The target was 3-oxoacyl-reductase from the Pseudomonas syringae group.

Target sequence: MGGVFPTPESPIYCASKFGLRGAMLSIGLDLAEKGIKVGSILPTATDTQMLRKEAIEGGNALQFIAPPQSPDDVARQVLLMLDKPCLERTPKPSESLASSLAMLFPNLLPRTTRLLQKRGEKGMKKYIESLGERGLAHRVEGIWRLK

Starting minibinder: SSDDDEFVEEIVKIVRKRLKDGGKKFKVRVVKVPDGGGPFYLIKISDDDDDDDDDDDDDDDDRPEHVVILPLPPPNQ

Predicted complex (target, then binder):
Amino acid sequence: MGGVFPTPESPIYCASKFGLRGAMLSIGLDLAEKGIKVGSILPTATDTQMLRKEAIEGGNALQFIAPPQSPDDVARQVLLMLDKPCLERTPKPSESLASSLAMLFPNLLPRTTRLLQKRGEKGMKKYIESLGERGLAHRVEGIWRLK
Amino acid sequence: SSDDDEFVEEIVKIVRKRLKDGGKKFKVRVVKVPDGGGPFYLIKISDDDDDDDDDDDDDDDDRPEHVVILPLPPPNQ
């Protein structure tokens, strides 16, 4: 289940990522019988230029429920996949578990999404402030902008 | 959109550096695959042997040949 989660406003993206995950698991099972190891890394929100831009522009707050992971966190999972092969890994197992549990109870999503939205908005503000502290963003007339 | 390319390139750079520092020879190849929800990337990692010897057997190597990194969700307004 790893970092794949249904979010409002992105149904085609959501469908493609669920489908991709299913396809990669199936391919991994098929190729394992031929001695080929296929593993997938399921990163969540990662501190990239794209994520910084989305935060500044007031994008999807649900991506910020937890602090973003670093590119190094993802690279470590790739290296671990080489040492200990498996079908899927995620850099933040607690988020993978949470997303899996949420998918067991989809009828609760309308209620939990509202709570998660508030948490995500707080996380997004915190992330933006950290960009300012890192010199990657600055405030102009009360509005954050990327440098 | 194009920031996914930079994300994957940064990941691969770190992976290549750490494999080189570990003293192991690996080929690391990146294949970008278009997809309706945004591209995804295959990172193929294999031993960098000279392969003149096709009779090398496979009895103990469990290492995956492919790693897939799913990009971040696309931004909304």

All structures and outcomes here were computer predictions, untested by experiment.

The first candidate carried D3P/N76H. The binder's Asp3, in helix 1, had rested on target Met50, while its loop residue Asn76 grazed target Glu54, Gly59 and Asn60. The pair was predicted to be advantageous and became the baseline. Pro3 only brushed target Gln49, but His76 settled against Glu54, perhaps because a ring offers more packing surface.

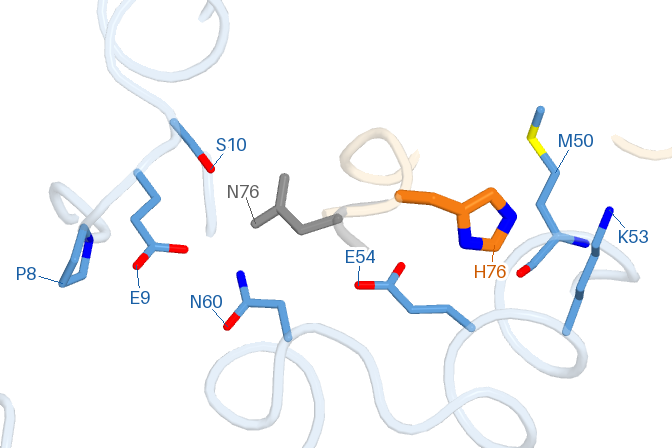
N76H near target Ser10, Glu54 and Asn60, with the old side chain gray, the new one orange and target residues blue. Only one of the repeated predictions is pictured each time, with dashes for its possible hydrogen bonds; only those that persist from model to model count as bonds in the text.

P71G/H76N altered the binder's Pro71, in strand 3 against target Leu42, and His76, against target Glu54. Predicted affinity was lower. Gly71 made a backbone hydrogen bond with target Ile41, which proline cannot donate, but Asn76 found no lasting partner. Losing the histidine may have outweighed that bond.

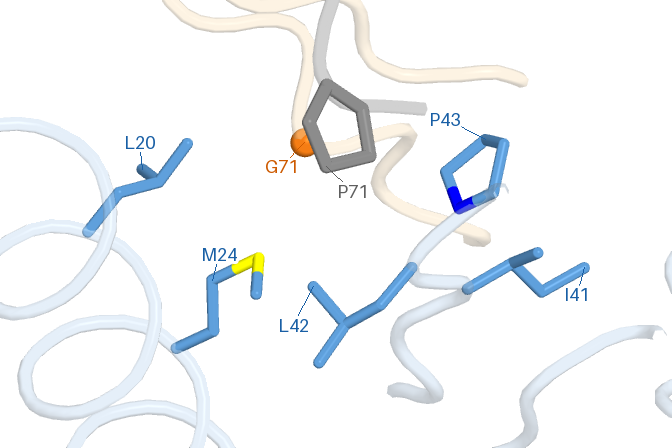
P71G near target Ile41, Leu42 and Pro43.

In I11F/P74Y, the binder's helical Ile11 had touched target Pro71, Val74 and Ala75, and its loop residue Pro74 had touched target Tyr13. This candidate was predicted to bind far more weakly. No reliable pose emerged, so crowding by either aromatic ring remained a guess.

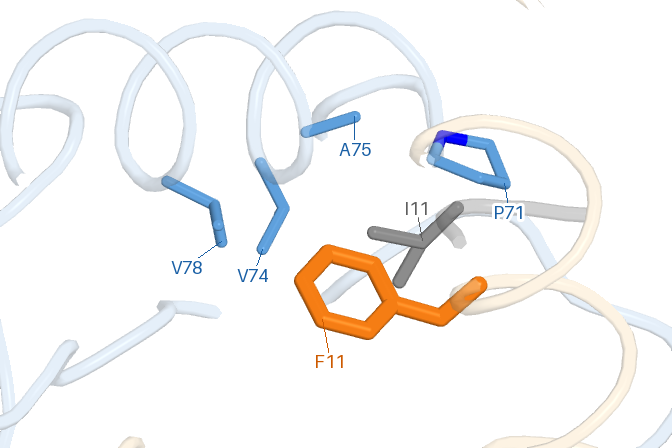
I11F near target Pro71, Val74 and Ala75.

Next came F7Y/F40R. The binder's helical Phe7 had lain across target Thr46, Thr48, Ser70, Pro71 and Val74, and Phe40, in strand 2, on target Leu20. The changes were predicted to be severely damaging, leaving no trustworthy pose. Arginine's charge plausibly suited the leucine poorly, although its effect was not isolated.

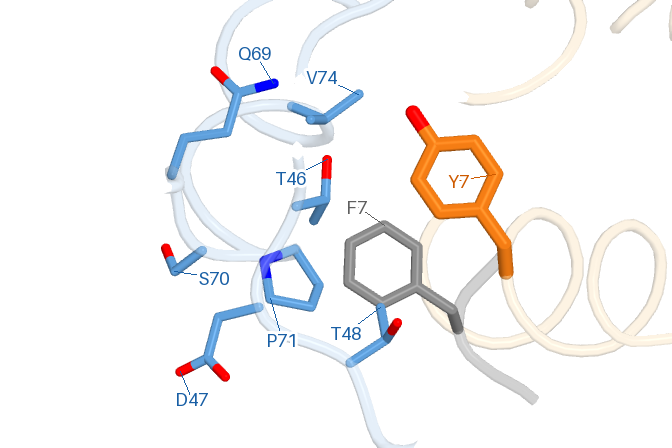
F7Y near target Thr46, Thr48 and Val74.

I11A/I45K replaced the binder's Ile11, on target Pro71, Val74 and Ala75, and Ile45, in strand 2 on target Leu82. Predicted affinity fell. The binder shifted, Ala11 reached only target Pro71, and Lys45 had no stable contact. Both changes probably sacrificed useful hydrophobic packing.

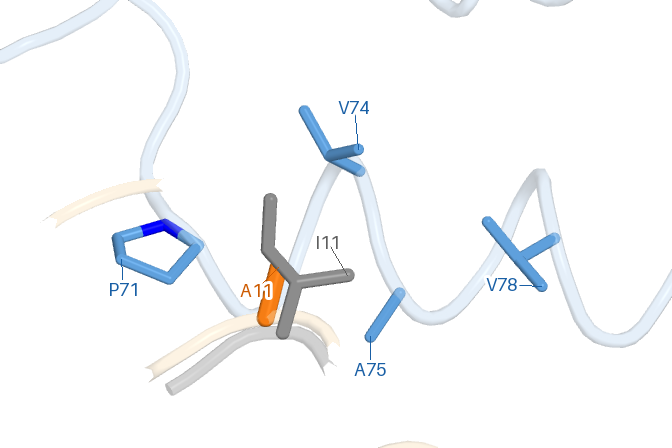
I11A near target Pro71, Val74 and Ala75.

F40Y/V68R involved the binder's Phe40, on target Leu20, and Val68, in strand 3 against target Ile41, Val78 and Met81. It was predicted to be harmful. Tyr40 kept Leu20, but Arg68 left Ile41 and Val78 and hydrogen-bonded to Met81's backbone. Binder Val67 lost its backbone bond with target Lys37, suggesting that the long, charged arginine disturbed strand pairing.

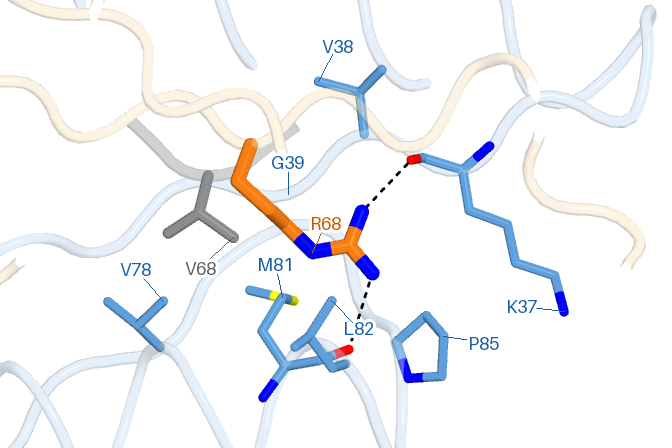
V68R near target Val78, Met81 and Leu82.

Before I14V/L72T, the binder's helical Ile14 had contacted target Pro71, Asp72 and Ala75, while its loop residue Leu72 skimmed target Tyr13 and Lys17. The candidate was predicted to bind more weakly. Thr72 stayed peripheral, Val14 lost target Pro71, and binder Phe7 lost target Pro71 and Val74. Valine may have been too short here.

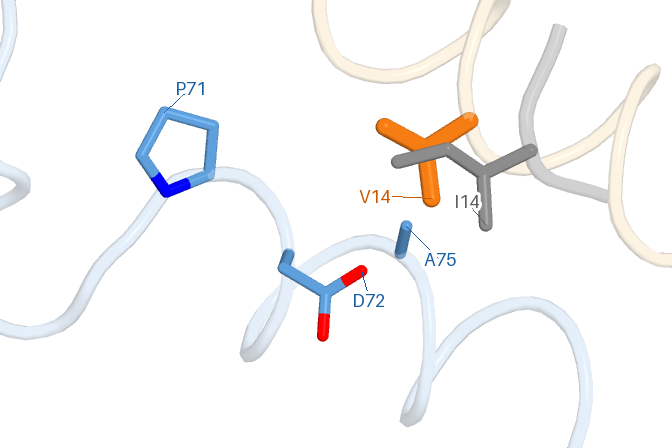
I14V near target Pro71, Asp72 and Ala75.

F7Y/E65V revisited the binder's Phe7, spanning target Thr46 to Val74, along with Glu65, in strand 3 and backbone-bonded to target Lys37. It was predicted to be tolerated without gain, so the baseline stood. In a shifted pose, Tyr7 hydrogen-bonded to Thr46 and kept Thr48, while Val65 met target Lys37, Met81 and Leu82. This cast more suspicion on Arg40 for the earlier F7Y/F40R result.

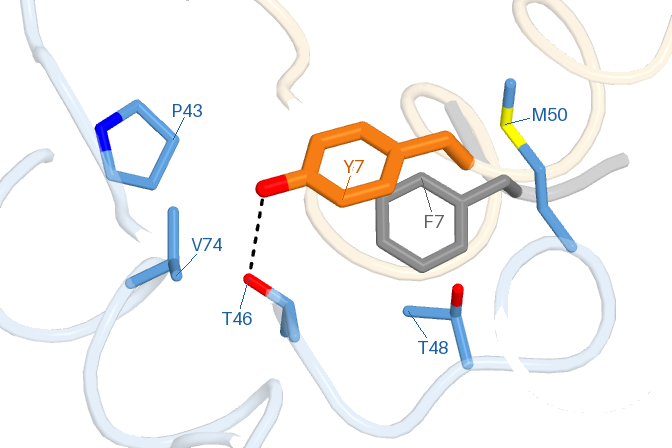
F7Y near target Thr46 and Thr48, with the old binder laid onto the new pose.

I14M/P71R changed the binder's Ile14, on target Pro71, Asp72 and Ala75, and its own Pro71, on target Leu42. Predicted affinity was about level, and neither change was kept. Met14 preserved isoleucine's contacts. Arg71 gained a backbone bond with target Ile41 and a salt bridge with target Glu88, possibly offset by repulsion from target Arg21.

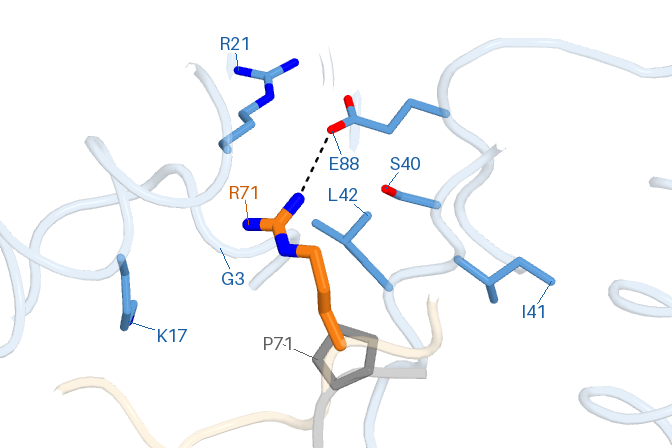
P71R near target Arg21, Ile41 and Glu88.

With I11E/H76R, the binder exchanged Ile11, on target Pro71, Val74 and Ala75, and His76, on target Glu54. The pair was predicted to be very harmful and gave no dependable pose. Burying glutamate against that nonpolar patch would be costly, though arginine may have contributed.

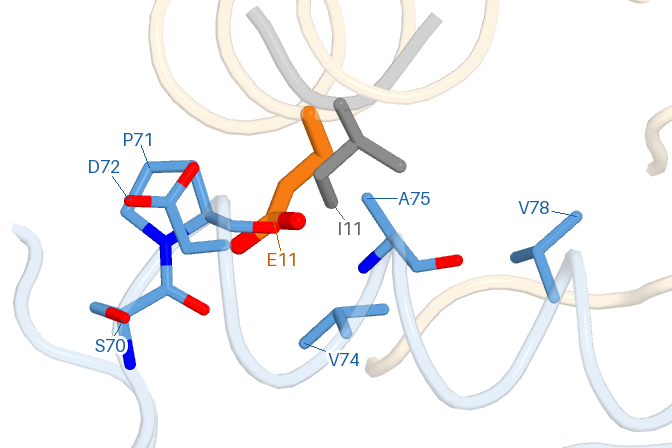
I11E near target Pro71, Val74 and Ala75, with the variant laid onto the earlier design's pose.

I45L/E65K replaced the binder's Ile45, on target Leu82, and Glu65, backbone-bonded to target Lys37. Predicted affinity dropped. Leu45 retained Leu82, while Lys65 hydrogen-bonded to that residue's backbone instead of Lys37's. The pose moved and binder Phe7 lost target Pro71 and Val74, so the new bond may have come at the helix's expense.

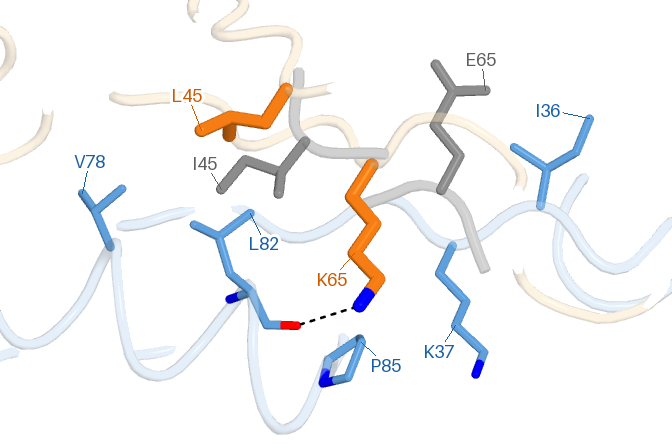
E65K/I45L near target Lys37, Leu82 and Pro85.

In F7L/V67A, the binder's Phe7 had covered target Thr46, Thr48, Ser70, Pro71 and Val74, and Val67, in strand 3, had touched target Val38 and backbone-bonded with Lys37 and Gly39. These changes were predicted to be damaging. Ala67 kept its contacts, whereas Leu7 missed Ser70 and Val74, hinting that this site needed a broad ring.

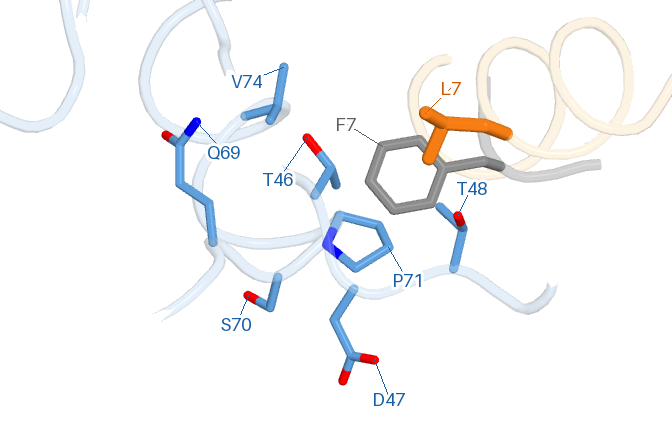
F7L near target Thr46, Thr48 and Pro71.

I11V/P73M altered the binder's Ile11, on target Pro71, Val74 and Ala75, and its loop residue Pro73, which scarcely reached target Tyr13. The candidate was predicted to bind more tightly and became the baseline. Val11 kept isoleucine's partners, while Met73 extended onto target Tyr13, Ser16 and Leu20. That added packing was the likelier cause, though the changes were never separated.

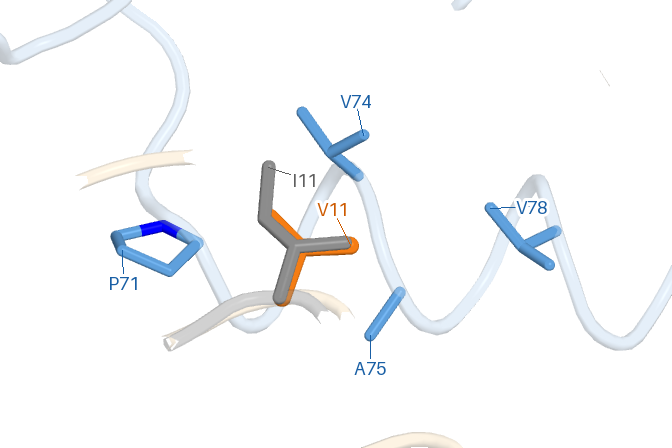
I11V near target Pro71, Val74 and Ala75.

E65D/V68I concerned the binder's Glu65, backbone-bonded to target Lys37, and Val68, against target Ile41, Val78 and Met81. It was predicted to be harmless but no improvement, and was not kept. Both replacements retained those contacts, as might be expected from such similar chemistry.

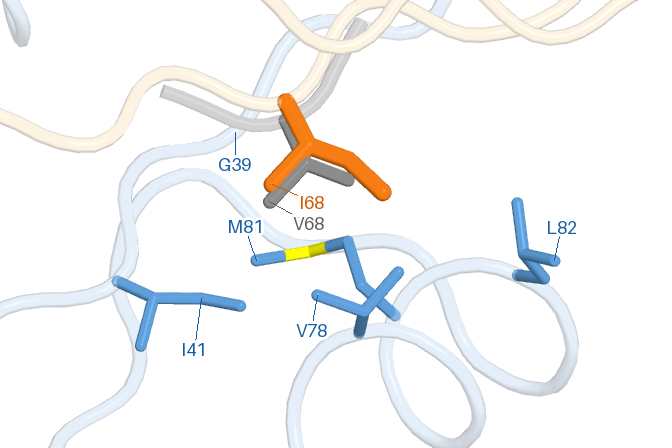
V68I near target Ile41, Val78 and Met81.

F7S/E10I changed the binder's Phe7, whose patch now included target Asp47, and its helical neighbor Glu10, on target Pro71. Predicted affinity declined. Ile10 still touched Pro71, but the binder shifted and Ser7 merely grazed target Thr46 and Thr48. Serine was probably too small to replace the ring.

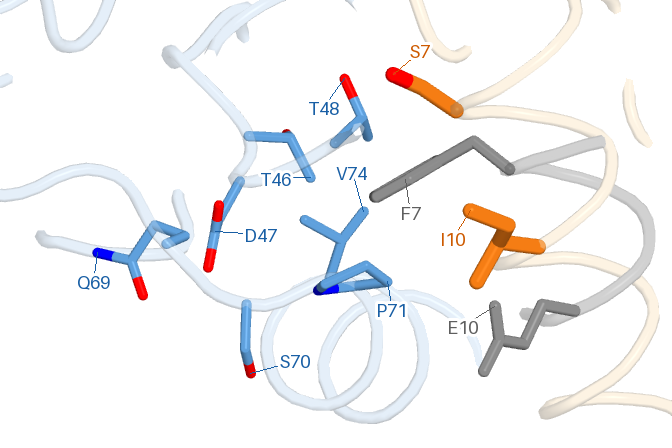
F7S/E10I near target Thr46, Thr48 and Pro71.

L19Q/F40A replaced the binder's Leu19, in helix 1 against target Leu79 and Leu82, and Phe40, against target Leu20. Predicted affinity was much lower. Neither new residue held a contact, and the pose moved. Stripping hydrophobic anchors from two separate patches likely explained the large loss.

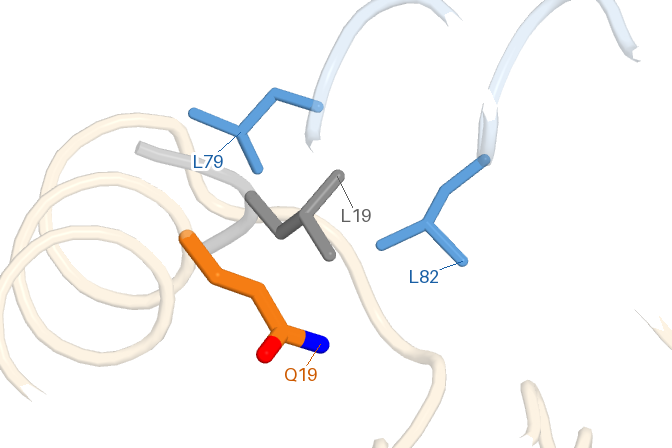
L19Q near target Leu79 and Leu82.

H66M/P71G altered strand 3, where the binder's His66 had touched target Leu82 and its Pro71 now touched target Leu20. The pair was predicted to be helpful and became the baseline. Met66 spread across target Lys37, Val38, Met81, Leu82 and Pro85, and Gly71 backbone-bonded with target Ile41. Since P71G had earlier appeared in a losing pair, methionine's flexible, nonpolar chain or the retained His76 may have made the difference.

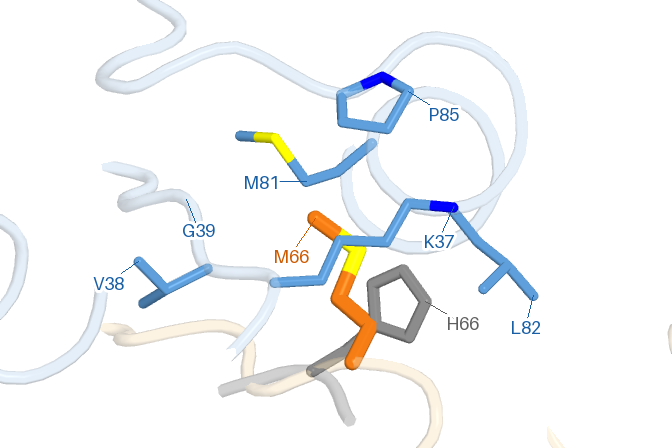
H66M near target Val38, Met81, Leu82 and Pro85.

In F26I/I45K, the binder's Phe26, in strand 1, and Ile45 had both rested on target Leu82. The candidate was predicted to bind more weakly. Ile26 lost contact, while Lys45 still touched Leu82 and hydrogen-bonded to its backbone. That bond apparently could not replace the nonpolar cover.

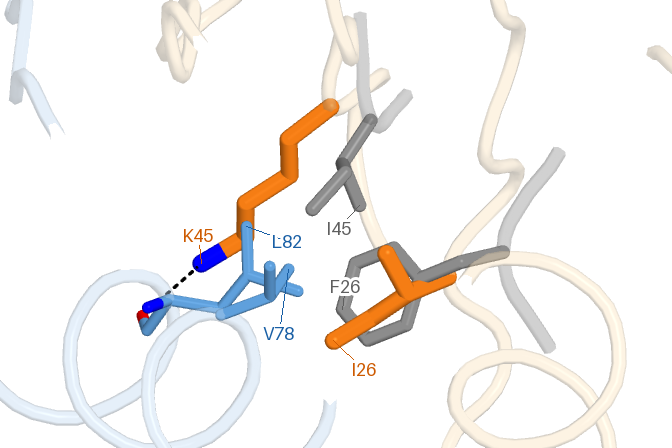
I45K/F26I near target Val78 and Leu82.

F7D/I45L replaced the binder's Phe7, on the patch from target Thr46 to Val74, and Ile45, on target Leu82. It was predicted to be highly damaging. Leu45 kept Leu82, but the pose shifted as Asp7 hydrogen-bonded to target Thr48 and the backbones of Gln49 and Met50. Those bonds seemed a poor substitute for aromatic packing.

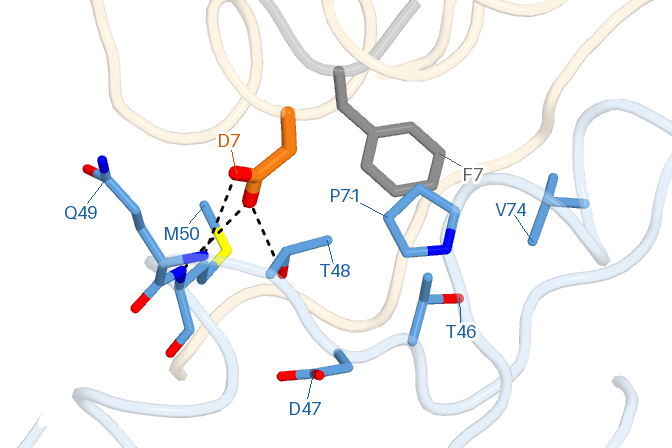
F7D near target Thr48, Gln49 and Met50.

The best design was therefore the baseline carrying D3P/I11V/H66M/P71G/P73M/N76H. It had a confidently modelled interface and was predicted to bind far more tightly than the start.

Final sequence: SSPDDEFVEEVVKIVRKRLKDGGKKFKVRVVKVPDGGGPFYLIKISDDDDDDDDDDDDDDDDRPEMVVILGLMPPHQ

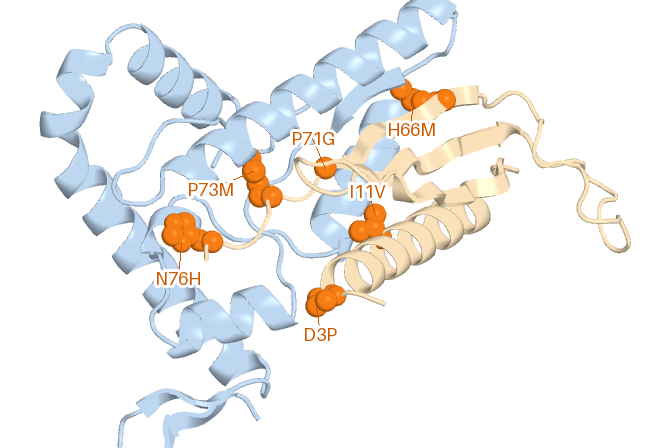
The final complex, with the target pale blue, the binder pale orange and side chains differing from the start as orange spheres.

The predictions favored a binder whose helix covered the target's surface from Thr46 and Thr48 to Pro71, Val74, Ala75 and Leu79. That called for an aromatic ring at binder position 7, valine or isoleucine at 11, isoleucine or methionine at 14, and leucine at 19. Binder Arg18 added a salt bridge with target Asp72.

They also favored pairing strand 3 with the backbone of target Lys37, Gly39 and Ile41, with methionine at binder position 66, valine or isoleucine at 68, and a backbone hydrogen-bond donor at 71. Binder Phe26 and Ile45 covered target Leu82, and Phe40 covered the patch around target Leu20. In the binder's loop, the best design had methionine at 73, reaching target Leu20, and histidine at 76, hydrogen-bonding to target Ser10 and Asn60.

Because changes came in pairs, individual preferences remained inferences. The patterns to avoid were charge at binder positions 7, 11, 40, 45 or 68, shrinking the aromatic anchors, a bulky ring or alanine at 11, and trading broad hydrophobic packing for isolated hydrogen bonds.